The target is an HK97 gp10 family phage protein from Actinorugispora endophytica.

Target sequence: MQEIGISLASASPDEWKKVHFQCDALVDTANVKFGVVRPGDSRDRTRPSMDVSKKMRELRNGMYSQGKGTWLTDHHIATRPGKYSIDYGTEPDFTIPPVAGSRKLDLQYFPRDDEHIPDWLRRKLQEEKNE

Starting nanobody, numbered sequentially along its chain: QVQLVETGGGSVQAGDSLTLSCAASERLGYNYIIGWYRQVPGKEREPVAALLLFLGLPNYADSVEGRFTISRDNAKNTMYLRMSSLKPEDTAVYYCAAAKLSPFGPDKFYWGQGTQVTVSS

Modelled complex:
């Protein structure tokens, strides 16, 4: 079994209060942020495991919906006790801007009907046409 | 369509341990949260334990933290709830649940039929 960042066999209250995972992705690029808030409010930015990109590709592919594409941002928050918050709908935040054509390429792999292209994505596609 | 079947319920005494099993009709992928709920007659179902499959991260209700452990056997398409140090207030019908996460619509929930756990003092 492949694991992301945290060993989960023995996750205890002493190890975390909140886990924050975010992936912003296109078919040819990804940016991952993974953070842990511990008791006492210390914060760590921890590196994801070396198989995280394979796992993210599998998830993005498997969540494709015909005419709607797949997610561009995957944001998981786990909070003790007993809470998860998961969101897919925000505009991606790429630390290094994708190369021109990456968004167009992503739509070739994961097509969307025009009505399912959000305004921010439409703006970015138009900006790439002007370059 | 996912089908879930619980087993392992029964009657035990306070302080005993019991393990519930939940067999899924198909492999649940990383786009799922799996978990256990319980219900006392006349009350709403309440969450007990959950496991976010993508991160492999378990999370528990306060009332069971430190006593219950959720786990999954990927090879058998089976998840478990190991319950230790059982108390009379843990008496309930326990339901296995799976939530299929969807980026473009409401999540889909699948429920088992439930298994009774009774803890006598």
């Amino acid at each position: 079994m492949q694991e992301i960042g945290i060993s989960l066999a023995s996750a205890s209250p002493d190890e975390w209060k909140k886990v924050h995972f975010q992936c912003d992705a296109l078919v040819d690029t990804a940016n991952v942020k993974f953070g842990v808030v511990r008791p006492g409010d210390s914060r760590d930015r921890t590196r994801p495991s070396m198989d995280v990109s394979k796992k993210m590709r599998e998830l993005r592919n498997g969540m494709y919906s015909q005419g709607k594409g797949t997610w561009l941002t995957d944001h998981h928050i786990a909070t003790r006790p007993g809470k998860y918050s998961i969101d897919y709908g925000t505009e991606p935040d790429f630390t290094i801007p994708p190369v021109a054509g990456s968004r167009k390429l992503d739509l070739q792999y994961f097509p969307r009907d025009d009505e399912h292209i959000p305004d921010w994505l439409r703006r970015k596609l138009q900006e790439e046409k002007n370059e | 369509q996912v089908q879930l079947v619980e087993t392992g319920g029964g009657s035990v005494q306070a302080g005993d341990s019991l393990t519930l099993s939940c067999a899924a009709s198909e492999r649940l992928g990383y786009n799922y949260i799996i978990g256990w709920y319980r219900q006392v007659p006349g009350k709403e179902r309440e969450p007990v334990a959950a496991l976010l499959l993508f991160l492999g991260l378990p999370n528990y209700a306060d009332s069971v933290e430190g006593r219950f452990t959720i786990s999954r056997d990927n090879a058998k398409n089976t998840m478990y709830l190991r319950m230790s140090s059982l108390k009379p207030e843990d008496t309930a019908v326990y339901y296995c649940a799976a939530a299929k996460l969807s980026p473009f619509g409401p999540d889909k929930f699948y429920w088992g039929q439930g298994t009774q756990v009774t803890v006598s003092s």

Every structure and every effect on binding described here comes from computational prediction, not from measurement.

## Variant 1: L52S

Binder L52, in CDR2, rests against target H76 and Y84, with a backbone hydrogen bond to the latter. In the prediction, the L52S change seems to help, and this variant becomes the incumbent. Serine keeps both interactions with Y84, while binder L55 takes over the contact with H76. A smaller side chain may let the loop settle more comfortably.

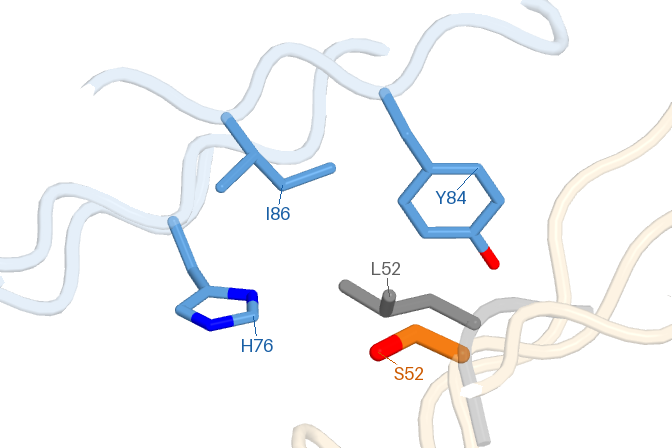
L52S, with the old side chain in gray, the new one in orange, and target H76, Y84 and I86 in blue. The close-ups each come from a single predicted structure, whose polar contacts are dashed; a bond that most other predictions lack is treated as absent in the text.

## Variant 2: F54L, L101S, G105H

Binder F54 touches target F21, K55, M56, L59 and H76. In CDR3, L101 meets target M63 and I86, while G105 has no steady partner. Given these mutations, predicted binding rises, and all three carry forward. L54 keeps target F21, M56 and H76, S101 keeps I86, and H105 grazes K68. Binder I33 also gains target I86. Reduced crowding is plausible, but no single mutation can take the credit.

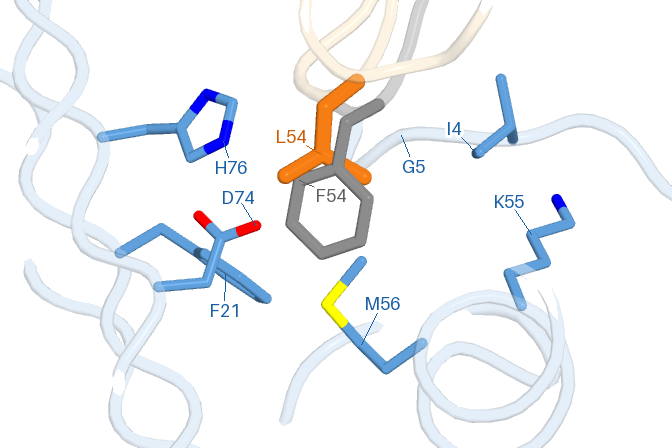
F54L among target F21, K55, M56 and H76.

## Variant 3: Y30F, S52F

Binder Y30, in CDR1, leans on target K55, and S52 on target Y84. The computed verdict is an impaired binder, so the incumbent stays. F30 adds target I4, and F52 spreads across target H76 to A78 and Y84 to I86. Extra contact need not mean better fit: the ring may crowd these strands, though Y30F could also contribute.

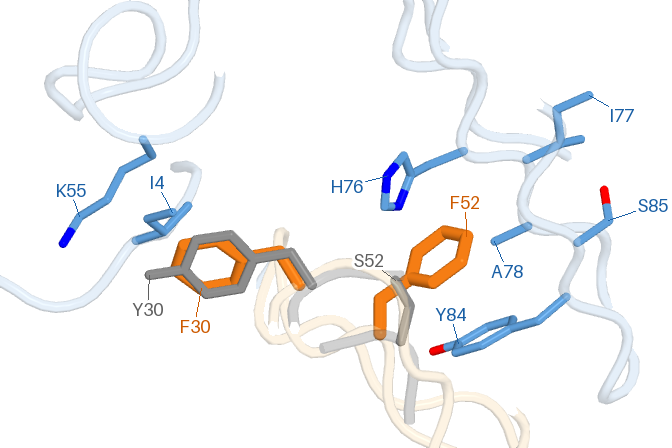
S52F and Y30F near target I4, K55, H76 and Y84.

## Variant 4: A50S, A99I, F109T

Binder A50, in CDR2, touches target Y84, whereas A99 and F109 in CDR3 have no lasting target contact. This variant is predicted to associate about as readily as the incumbent and is not kept. S50 still meets Y84, and the other two remain unengaged, consistent with little change.

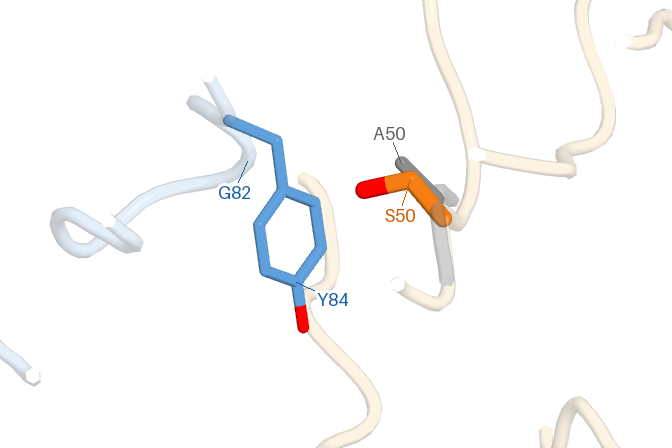
A50S beside target G82 and Y84.

## Variant 5: A50S

Binder A50, next to target Y84, now changes alone. The mutation seems to do essentially nothing to predicted binding, and alanine stays. Serine preserves the contact, while binder N59 loses target R80. Either small side chain apparently fits here.

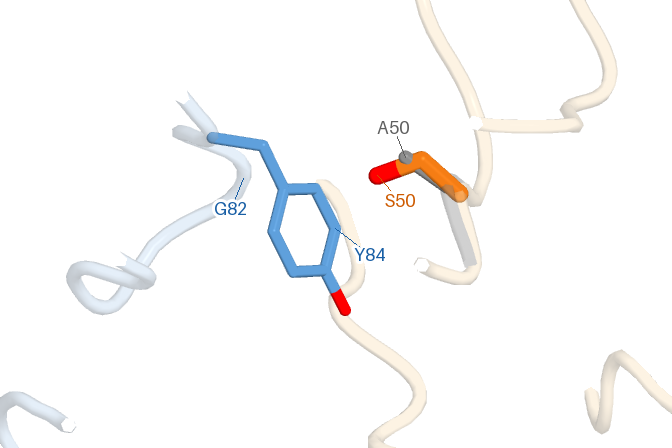
A50S alone, with target G82 and Y84.

## Variant 6: A99I, K108I

Neither A99 nor K108 in the binder's CDR3 holds a steady target contact. With both mutated, modelled binding rises, making this the incumbent.

The isoleucines do not engage the target either. Elsewhere, binder S52 gains a hydrogen bond to target H76, L55 a backbone hydrogen bond to target G5, and I33 a contact with target S85, while CDR3 gives up contacts with target M63, G69 and T70. The benefit may be indirect, through loop shape. A99I appeared earlier without a gain, which points toward K108I or the pairing.

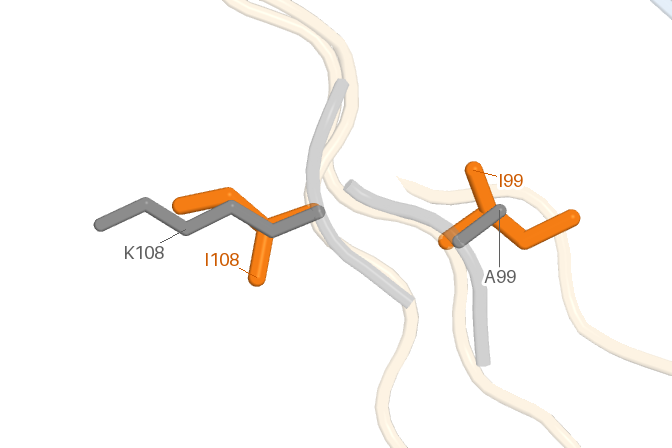
A99I and K108I, with no target residue near enough to draw.

## Variant 7: S52A, L54M, L55Q

Binder S52 hydrogen-bonds to target H76, while L54 and L55 together cover target F21, F34, M56 and H76. The predicted verdict is a severely impaired binder, and the incumbent stands. No reliable pose emerges, so new contacts cannot be read. Removing a bonding hydroxyl and bringing polar glutamine to an aromatic patch are both plausible costs.

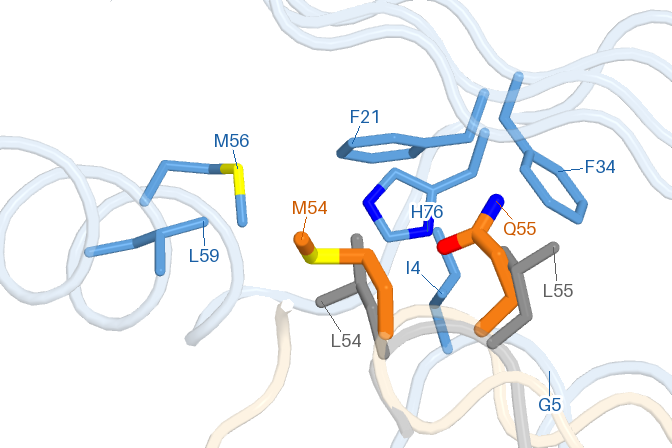
L55Q and L54M laid onto the earlier design's pose, near target F21, F34, M56 and H76.

## Variant 8: Y30F, I33V, S101R

Binder Y30 touches target K55 and L59, I33 lies along target Y84 to I86, and S101 meets target I86. The variant is expected to associate far less readily than the incumbent and is dropped. F30 loses L59, V33 loses S85, and R101 keeps I86. The hydrogen bonds to target H76 and G5 also vanish, suggesting that the combination unsettles neighbouring CDR2.

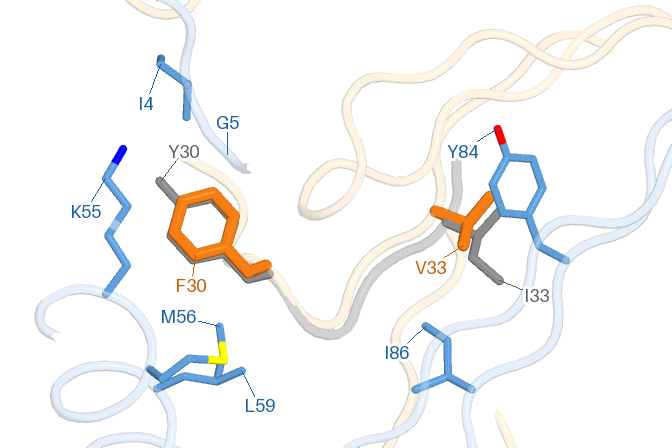
Y30F and I33V with target K55, L59, Y84 and I86.

## Variant 9: S52F, L54F, S101L

Binder S52 bonds to target H76, L54 sits against target F21, M56 and H76, and S101 touches target I86. Enlarging all three seems to hurt predicted binding greatly, so none is kept. F52 loses the hydrogen bond, F54 reaches target K55 and L59, and L101 adds target M63. CDR1 gains target E58 and G62 but releases S85 and I86. The added bulk may lever the binder away from that strand.

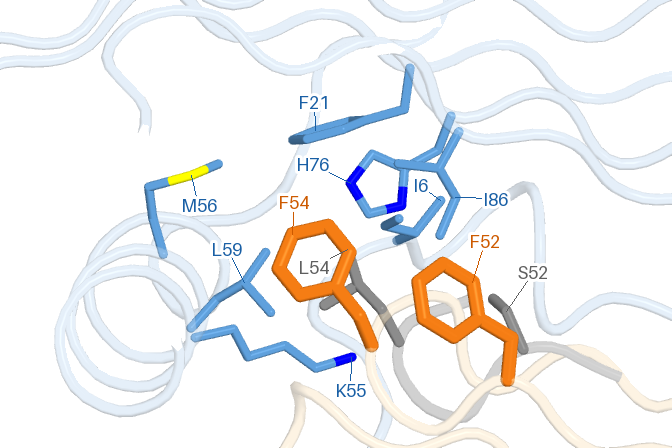
L54F and S52F among target F21, K55, H76 and I86.

## Variant 10: S101N

Binder S101 lies against target I86. Given S101N, computed binding drops, and serine stays. Asparagine touches the same residue, so the contacts do not explain the loss. Its larger polar group may be harder to accommodate beside a hydrophobic side chain.

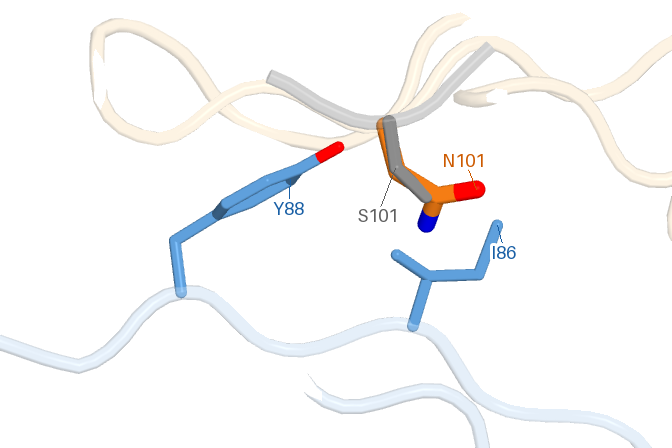
S101N beside target I86 and Y88.

## Variant 11: I33Y, S52Q, L55Y

Binder I33 follows target Y84 to I86, S52 bonds to target H76, and L55 meets target G5, F21, F34 and H76. The modelled verdict is a much weaker binder, which is discarded. Q52 still bonds to H76, and Y33 bonds to the Y84 backbone but loses S85 and I86. Y55 trades G5 and H76 for target I4, and binder L57 and N59 release target W16. Hydrogen bonds apparently cannot offset the disturbed packing.

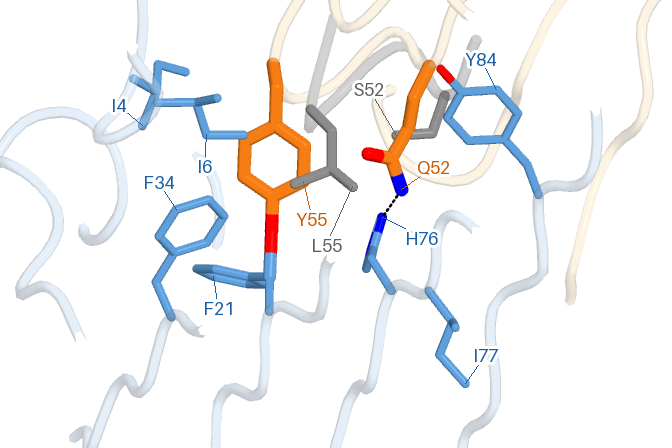
L55Y and S52Q near target F21, F34, H76 and Y84.

## Variant 12: L51S, L57Q

In CDR2, L51 only brushes target Y84, while L57 nestles against target W16 and V19 and makes a backbone hydrogen bond to Y84. This variant is predicted to associate far less readily than the incumbent, which remains. Its placement is too uncertain to assign contacts. Glutamine may suit the hydrophobic patch poorly, and L51S may weaken the loop's internal support.

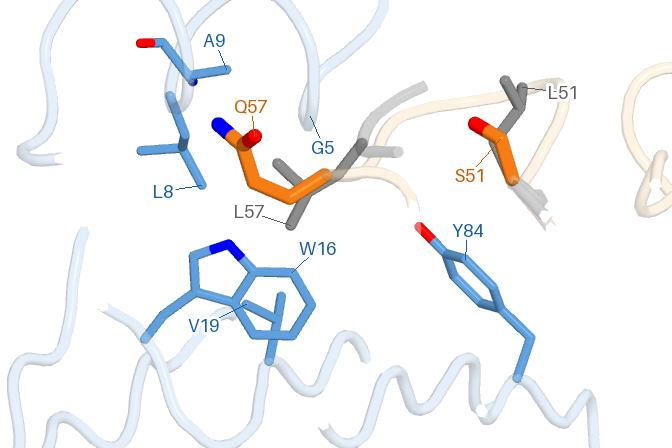
L57Q and L51S laid onto the earlier design's pose, near target W16, V19 and Y84.

## Variant 13: S52E, S102W

Binder S52 engages target H76 and Y84, while S102 in CDR3 skims target M63 and Y88. The pair seems to hurt badly in the prediction and is not retained. E52 keeps a hydrogen bond to H76 and W102 rests on M63, but binder L55 loses H76 and I33 loses target S85. A partly buried charge or the bulky tryptophan could be responsible.

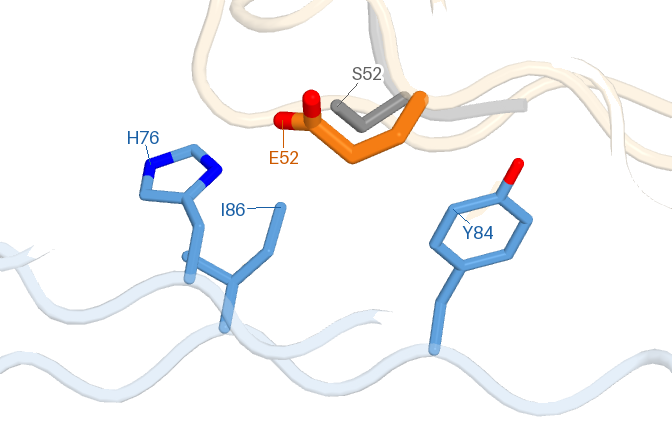
S52E with target H76, Y84 and I86.

## Variant 14: L51V, L54I, S101G

Binder L51 grazes target Y84, L54 contacts target F21, M56 and H76, and S101 meets target I86. With these mutations, predicted binding falls, leaving the incumbent in place. V51 and I54 keep the same partners, but G101 makes only glancing contacts, and binder L55 loses its bond to target G5. Altered branching or glycine's flexibility may shift the loops.

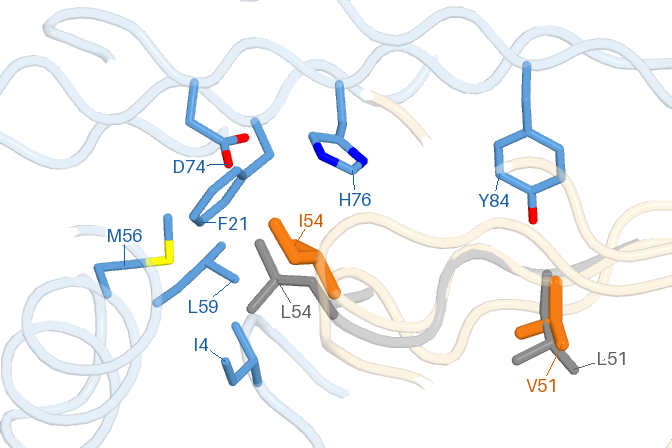
L54I and L51V near target F21, M56, H76 and Y84.

## Variant 15: Y30I

Binder Y30 rests on the target helix at K55 and L59. The computed verdict is an impaired binder, so tyrosine stays. I30 keeps L59 but exchanges K55 for target M1, and binder S52 loses its bond to target H76. Tyrosine's long ring and polar tip may better match this partly charged surface.

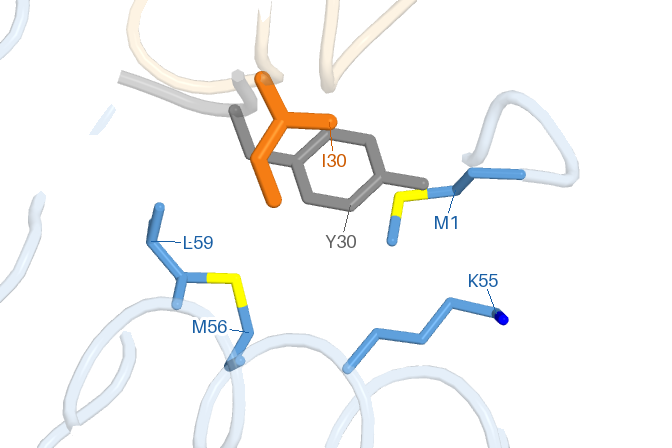
Y30I beside target M1, K55 and L59.

## Variant 16: S52A, L55I, P58S

Binder S52 bonds to target H76, L55 engages target G5, F21, F34 and H76, and P58 lightly touches target W16 and Y84. The variant is expected to associate far less readily than the incumbent and is set aside. Both hydrogen bonds, to H76 and G5, disappear. I55 touches only F21 and Y84, and S58 just grazes W16. Lost bonding, altered packing and a looser CDR2 may all contribute.

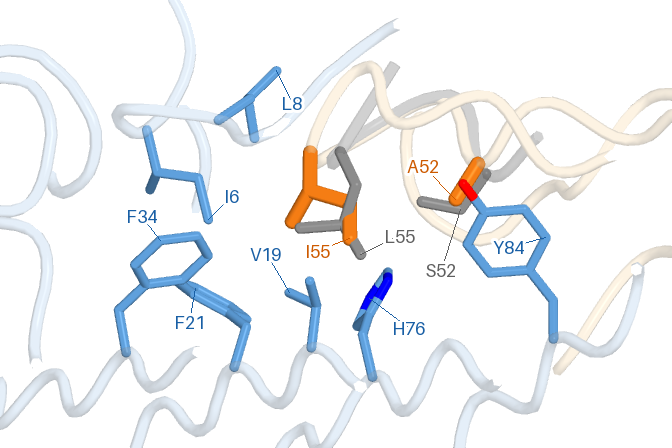
L55I and S52A among target F21, F34, H76 and Y84.

## What the predictions favor

The best design carries L52S, F54L, A99I, L101S, G105H and K108I. It is predicted to bind far better than the start, with a confidently modelled interface.

Final sequence: QVQLVETGGGSVQAGDSLTLSCAASERLGYNYIIGWYRQVPGKEREPVAALSLLLGLPNYADSVEGRFTISRDNAKNTMYLRMSSLKPEDTAVYYCAAIKSSPFHPDIFYWGQGTQVTVSS

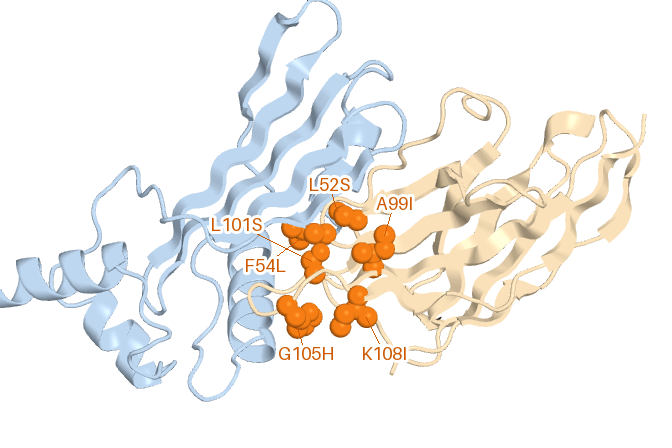
The final complex, with the target in pale blue, the binder in pale orange and the mutated side chains as orange spheres.

CDR2 carries much of the modelled interface. The predictions favor leucines at binder positions 54, 55 and 57, covering the target's hydrophobic W16, V19, F21, F34 and M56, although these positions change only in combinations. Binder position 52 does best with serine, which is small and can hydrogen-bond to target H76. Binder N59 and Y60 bond to the target backbone around G82, while E65 and R72 form salt bridges with target R80 and E3. These four binder positions are never varied.

Around that core, the predictions favor binder Y30 against the target helix, and I33 and a small serine at 101 beside target I86. The isoleucine pair at binder 99 and 108 appears to help indirectly. The changes to avoid are those that accompany weaker predicted binding: bulk, charge or loss of the hydroxyl at 52, polar replacements for the CDR2 leucines, and larger side chains that add contacts while displacing the existing packing.